Design review of a minibinder against an Oscillatoriales DUF2283 protein

The target was a DUF2283 domain-containing protein from Oscillatoriales, possibly a single domain of the full protein. Its binding site comprised a strand, the loop following it and a nearby helix.

Target sequence: MKIFIKFNSEGKIISISKLRFMPEGMEHPYGILEENEDVIEVPLTEELMQIETVELHDTYQIDIETKQLVKKT

Starting binder, 93 residues: NKEDEQYEGVKGEFYVIRVYLVDKNGKREFIKELLYRKEDISLEEIFEIVPKIIKKVKKKVKKEGLENINALIKVYYFDGKFKELNEFLQRVN

The predicted pose of the binder on its target:
């Protein structure tokens, strides 16, 4: 399973995708991004596996400097 | 899942796409289901349909004046039993 997160230039999460299957050669599930958008693949950890997708969306953000998933302050 | 009850005894292989609204409290509302025979659609085509579903959901949410709403889209494979393949969550207002 792969987890992808699309976020804006402020680090706000726009979309989360949890994918067991992807077409071969596809780098991420979002197609063409808008200028202020970016995407990361988040490493799957035991901690992340226990978090519901809505909770990830509502309580986490992306640190723009590190491009890492972090809890909101 | 309530949606699974209609599939008891159903034969064949299908991709099943389920669309929900999710409010800020995490409460789900089932919106609709799209059913495709396995031989009629590819996974690539399903990935093309998902953004179109999101666009339609955005119009619905705006028209109804709903706020703090996410679209949850789940993709399953059915062959007598539901197997979850993919999940997409996106803010729609």
């Amino acid at each position: 399973m792969k987890i992808f997160i699309k976020f804006n230039s402020e680090g706000k999460i726009i979309s989360i995708s949890k994918l067991r299957f992807m077409p071969e050669g596809m780098e991420h599930p979002y197609g063409i991004l808008e200028e202020n958008e970016d995407v990361i693949e988040v490493p799957l950890t035991e901690e992340l596996m226990q978090i519901e997708t809505v909770e990830l969306h509502d309580t986490y953000q992306i640190d723009i400097e590190t491009k890492q998933l972090v809890k909101k302050t | 899942n309530k949606e699974d009850e209609q599939y008891e005894g159903v034969k064949g292989e299908f991709y099943v796409i389920r669309v929900y609204l999710v409010d800020k409290n995490g409460k789900r509302e089932f919106i609709k289901e799209l059913l495709y025979r396995k031989e009629d659609i590819s996974l690539e085509e399903i990935f093309e349909i998902v953004p179109k579903i999101i666009k339609k959901v955005k119009k619905k949410v705006k028209k109804e004046g709903l706020e703090n709403i996410n679209a949850l889209i789940k993709v399953y494979y059915f062959d007598g039993k539901f197997k979850e393949l993919n999940e997409f969550l996106q803010r729609v207002n």

The starting binder paired its fourth strand with the target's strand, I14 to L19. Its second helix covered the target's loop around F21 to P29, and its V22 met V54 on the target's helix. All structures and binding effects here were computed from predicted models, and none was measured. Every swap was made in the binder, and each mutant was compared with the incumbent, the best design up to that point.

I69→L changed a loop residue with no steady target contact. The mutant ranked level with the incumbent and was set aside. Leucine also stayed clear of the target, so this exchange of similar side chains probably had little to act on.

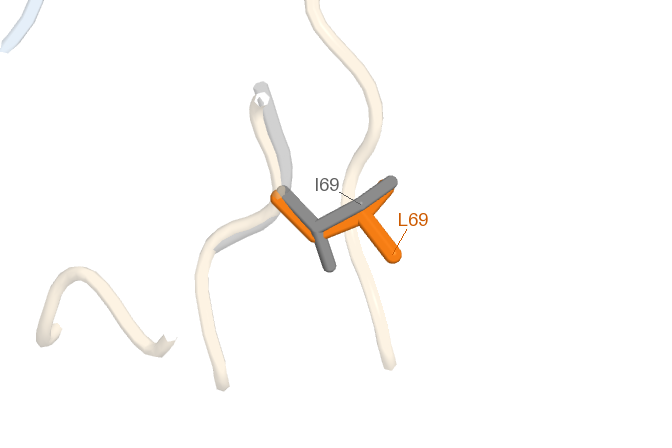
I69→L, with no target residue near enough to draw; close-ups show the old side chain in gray, the new in orange and target residues in blue. The close-ups each come from a single predicted structure, whose polar contacts are dashed; the text follows the consensus of the predictions, so the two can differ.

E87→R replaced a fourth-strand glutamate that paired backbones with the target's K18 and hydrogen-bonded to its T53. Predicted affinity fell sharply. The complex could not be modelled with confidence, leaving the new contacts unknown. Arginine may have lost the bond to T53 while bringing a positive charge near K18.

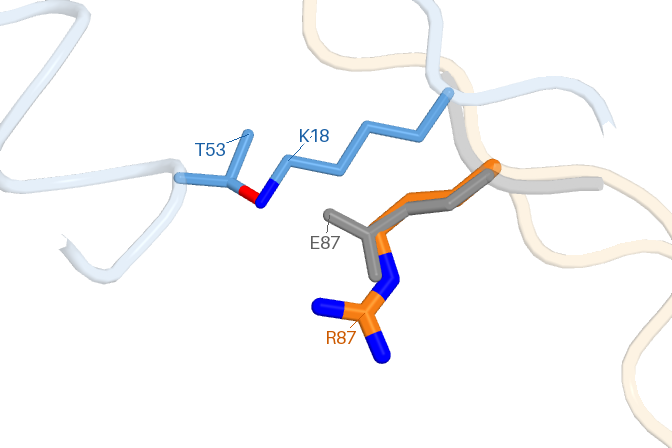
E87→R beside the target's K18 and T53.

L43→H altered a second-helix leucine resting on the target's F21, M22 and P23. Predicted affinity held steady, and leucine stayed. Histidine reached F21 and P23 but not M22, suggesting that its ring covered enough of the loop to substitute.

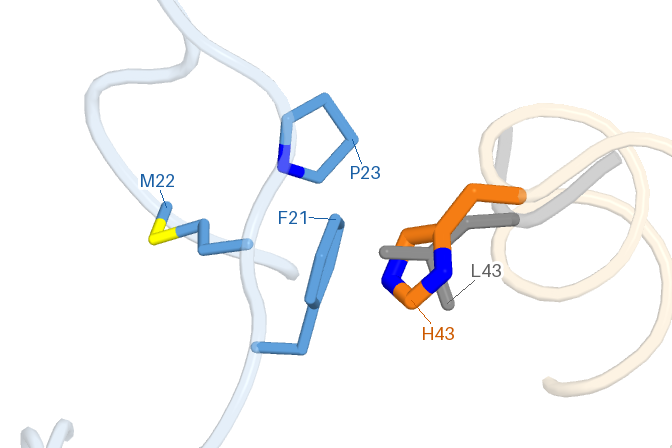
L43→H with the target's F21, M22 and P23.

F88→I removed a fourth-strand ring that lay against the target's S17 and L19. The ranking was essentially unchanged, and the swap was not kept. Isoleucine only grazed the target's S15, I16 and S17, and the binder's V22 lost contact with V54. Neither the ring's packing nor that V22 contact seemed essential here.

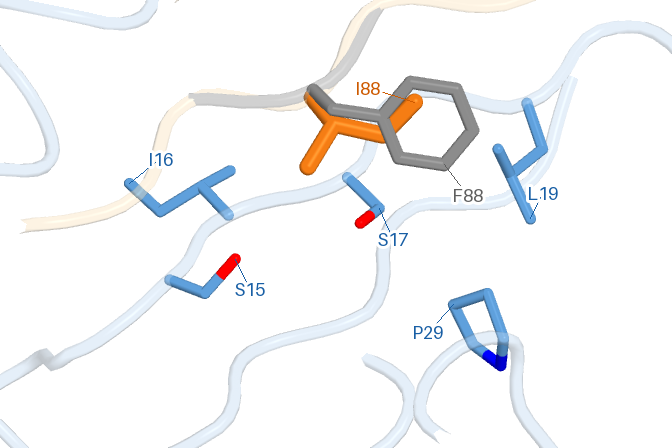
F88→I with the target's S15, I16, S17, L19 and P29.

N70→T changed a third-strand asparagine that just brushed the target's H57 and D58. This mutant tied with the incumbent, which remained in place. Threonine made only glancing contact with H57, so one marginal contact had apparently replaced another.

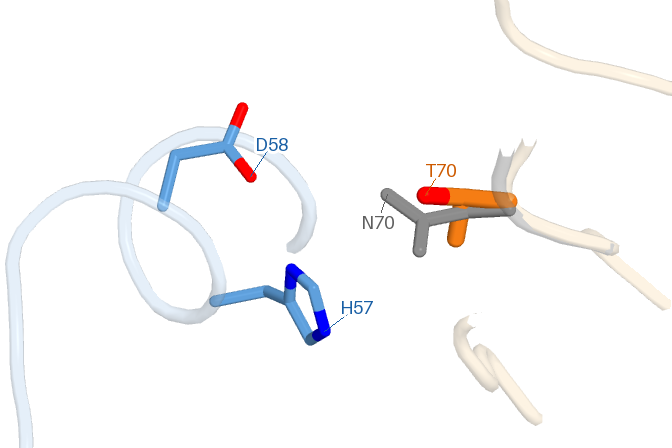
N70→T near the target's H57 and D58.

N86→Q lengthened a fourth-strand side chain that leaned on the target's L19 and hydrogen-bonded to the backbone of R20 and F21. The mutant ranked lower. Its placement on the target was uncertain, but the extra methylene plausibly pushed the amide out of position for those bonds.

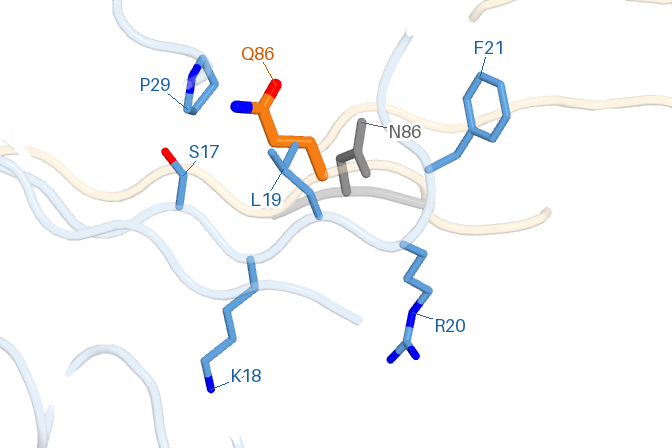
N86→Q with the target's S17 through F21 and P29.

F47→I replaced a second-helix ring nestled among the target's L19, M22, P23, M26 and P29. Predicted affinity fell. Isoleucine kept P23, M26 and P29 but missed L19 and M22, and the binder's V22 again left V54. The smaller side chain probably underfilled this hydrophobic patch.

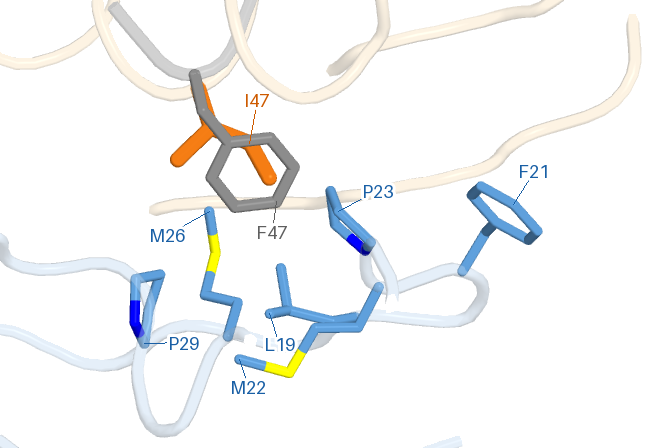
F47→I among the target's L19, F21, M22, P23, M26 and P29.

K74→L changed a third-strand lysine that had no lasting contact with the target. Predicted affinity rose sharply, and the mutant became the incumbent. Leucine made no steady target contact either, although the binder's E87 now packed against T53. The contacts did not explain so large a gain; leucine may have steadied the binder's own sheet.

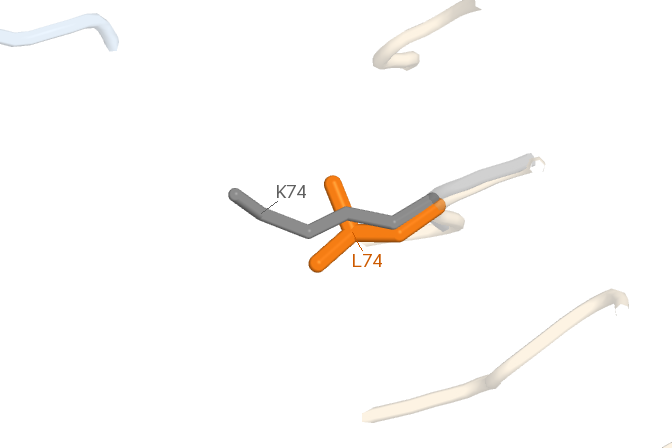
K74→L, with no target residue close enough to show.

F88→Y added a hydroxyl to the ring lying on the target's S17 and L19. The mutant ranked far lower. Tyrosine kept those contacts, while the binder's R91 came away from H57, which offered no clear explanation. Since isoleucine had been tolerated before K74→L, the hydroxyl's polarity or added length was a possible cause.

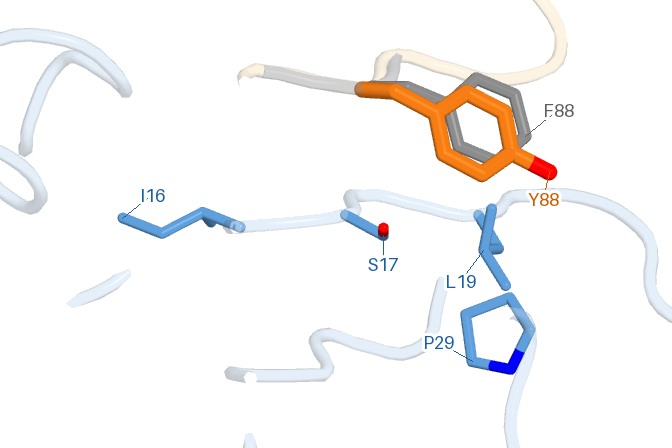
F88→Y with the target's I16, S17, L19 and P29.

L89→S shrank a fourth-strand residue whose backbone bonded to the target's S15 and I16 and whose side chain met T53, V54 and H57. The mutant ranked higher and took over as incumbent. Serine kept the I16 pairing and T53 contact, gave up S15 and V54, and hydrogen-bonded to H57 through both side chain and backbone. The binder's N70 settled against H57 and Q90 against I14, while R91 left H57. A small polar residue seemed to fit better between the target's strand and helix.

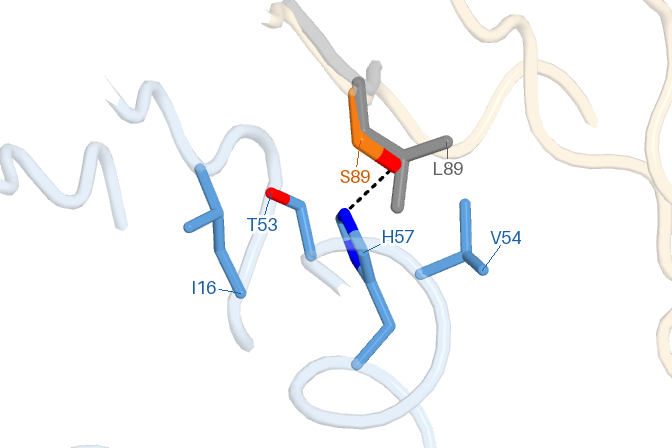
L89→S with the target's I16, T53, V54 and H57.

L43→N put a small amide where leucine had covered the target's F21, M22 and P23. Predicted affinity dropped steeply. Asparagine scarcely reached P23. Given the earlier tolerance of histidine, lost coverage of the loop was a likelier cause than polarity alone.

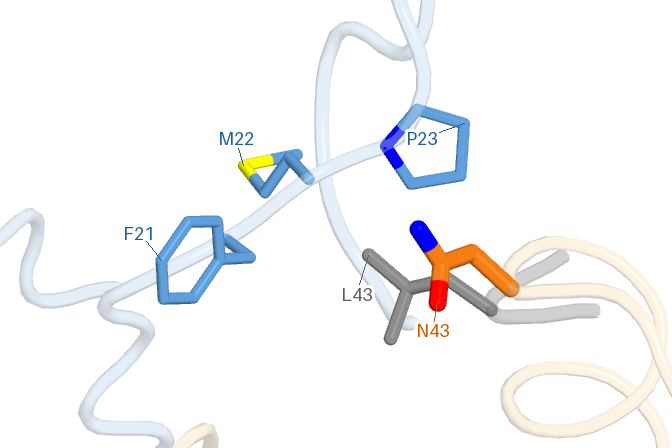
L43→N beside the target's F21, M22 and P23.

S89→T added a methyl group to the serine that paired with the target's I16, touched T53 and bonded to H57. This mutant ranked below the incumbent. Threonine retained the pairing, the T53 contact and the side-chain bond to H57, and gained bonds to S15 and the I16 backbone. Its backbone bond to H57 disappeared, as did the contact between the binder's V22 and V54. A hydroxyl was apparently not enough, and the branch may have crowded the site.

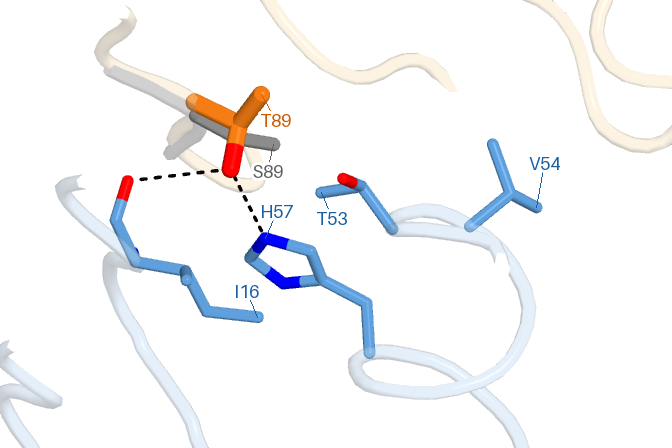
S89→T with the target's I16, T53, V54 and H57.

N70→I replaced the asparagine that now rested on the target's H57. Predicted affinity rose, making this the new incumbent. Isoleucine packed against both V54 and H57, and the binder's S89 traded its backbone bond to H57 for a side-chain bond to the I16 backbone. The nonpolar side chain probably helped by covering V54, which position 89 no longer reached.

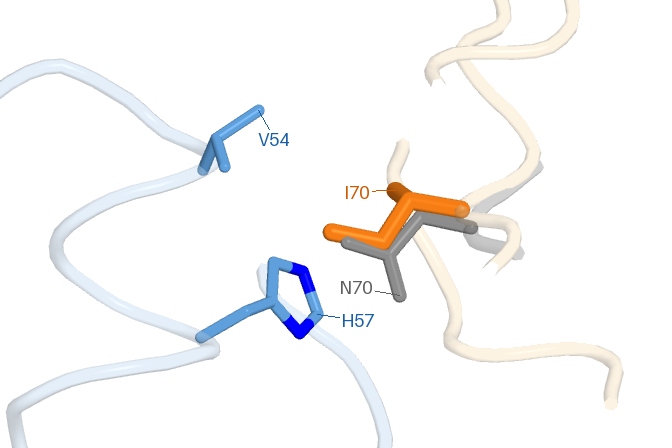
N70→I with the target's V54 and H57.

I70→E placed a negative charge where isoleucine met the target's V54 and H57. The mutant ranked much lower. Glutamate still touched both but sat close to the target's D58, making repulsion a likely cause. The binder's V22 also lost V54, and S89 lost its side-chain bond to the I16 backbone.

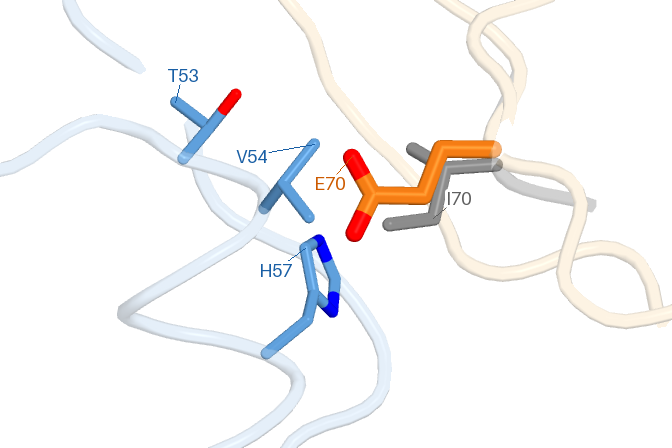
I70→E with the target's T53, V54 and H57.

N86→K replaced the amide that touched the target's L19 and bonded to the R20 and F21 backbone. Predicted affinity fell a long way. Lysine kept L19 but made neither bond. The binder's L43 and F47 both lost M22, and V22 lost V54, despite a new salt bridge from E87 to K18 and new F88 contacts with S15 and Y30. Together with the glutamine result, this suggested that asparagine's short amide held the target's loop in place.

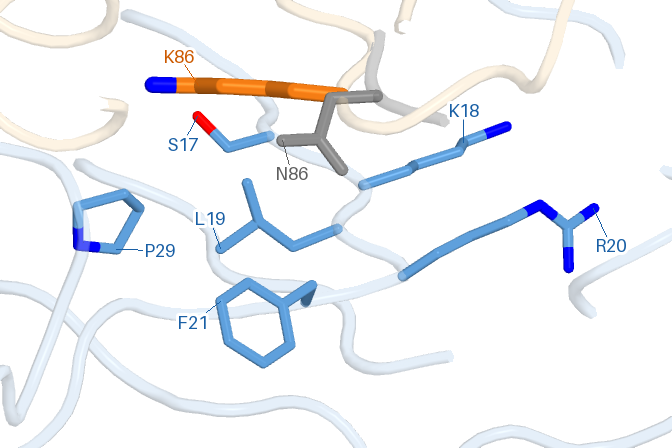
N86→K with the target's S17 through F21 and P29.

S89→L restored leucine in place of the serine bonded to the target's I16 and H57. The mutant ranked far below the incumbent. Leucine recovered its original contacts, including V54, but could not make serine's side-chain hydrogen bonds. The binder's R91 returned to H57, and E87 stopped packing on K18. The penalty exceeded serine's earlier gain, perhaps because leucine now competed with the binder's I70 for space at V54 and H57.

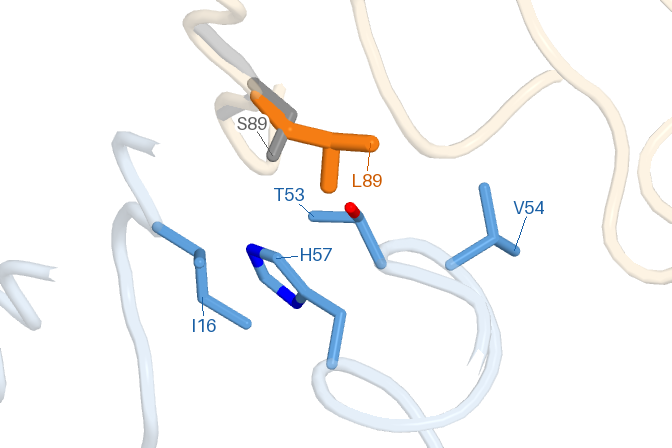
S89→L with the target's I16, T53, V54 and H57.

The best design carried N70→I + K74→L + L89→S. It ranked far higher than the start, with a confidently predicted interface in which the binder's R91 also formed a salt bridge with the target's D58.

Final binder: NKEDEQYEGVKGEFYVIRVYLVDKNGKREFIKELLYRKEDISLEEIFEIVPKIIKKVKKKVKKEGLENIIALILVYYFDGKFKELNEFSQRVN

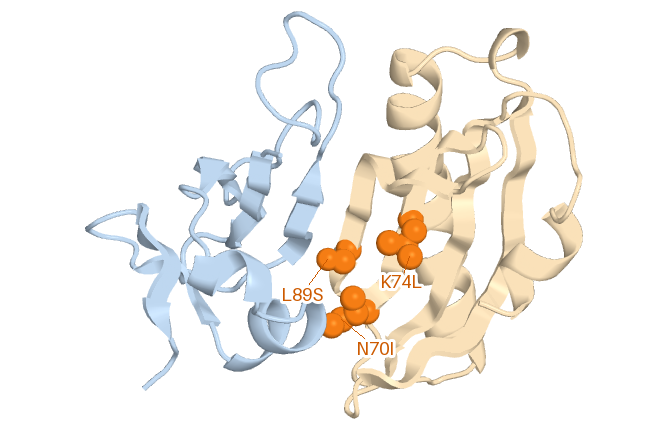
The final complex, with the target in pale blue, the binder in pale orange and the changed side chains as orange spheres.

The predictions favored a binder that paired its strand, positions 85 to 91, with the target's backbone and covered the surfaces on either side. At the target's loop, they preferred asparagine at binder position 86 for backbone hydrogen bonds, phenylalanine at 47 to fill the hydrophobic patch, and leucine or histidine at 43 to reach F21 and P23. At the target's helix, they favored glutamate at 87 bonding to T53, a small serine at 89 bonding to H57, and nonpolar isoleucine at 70 over V54. Position 88 accepted phenylalanine or isoleucine, and leucine at 74 helped without touching the target. The changes to avoid, by these predictions, were longer side chains at 86, arginine at 87, tyrosine at 88, added bulk at 89, reduced coverage at 43 or 47, and a negative charge at 70 beside the target's D58.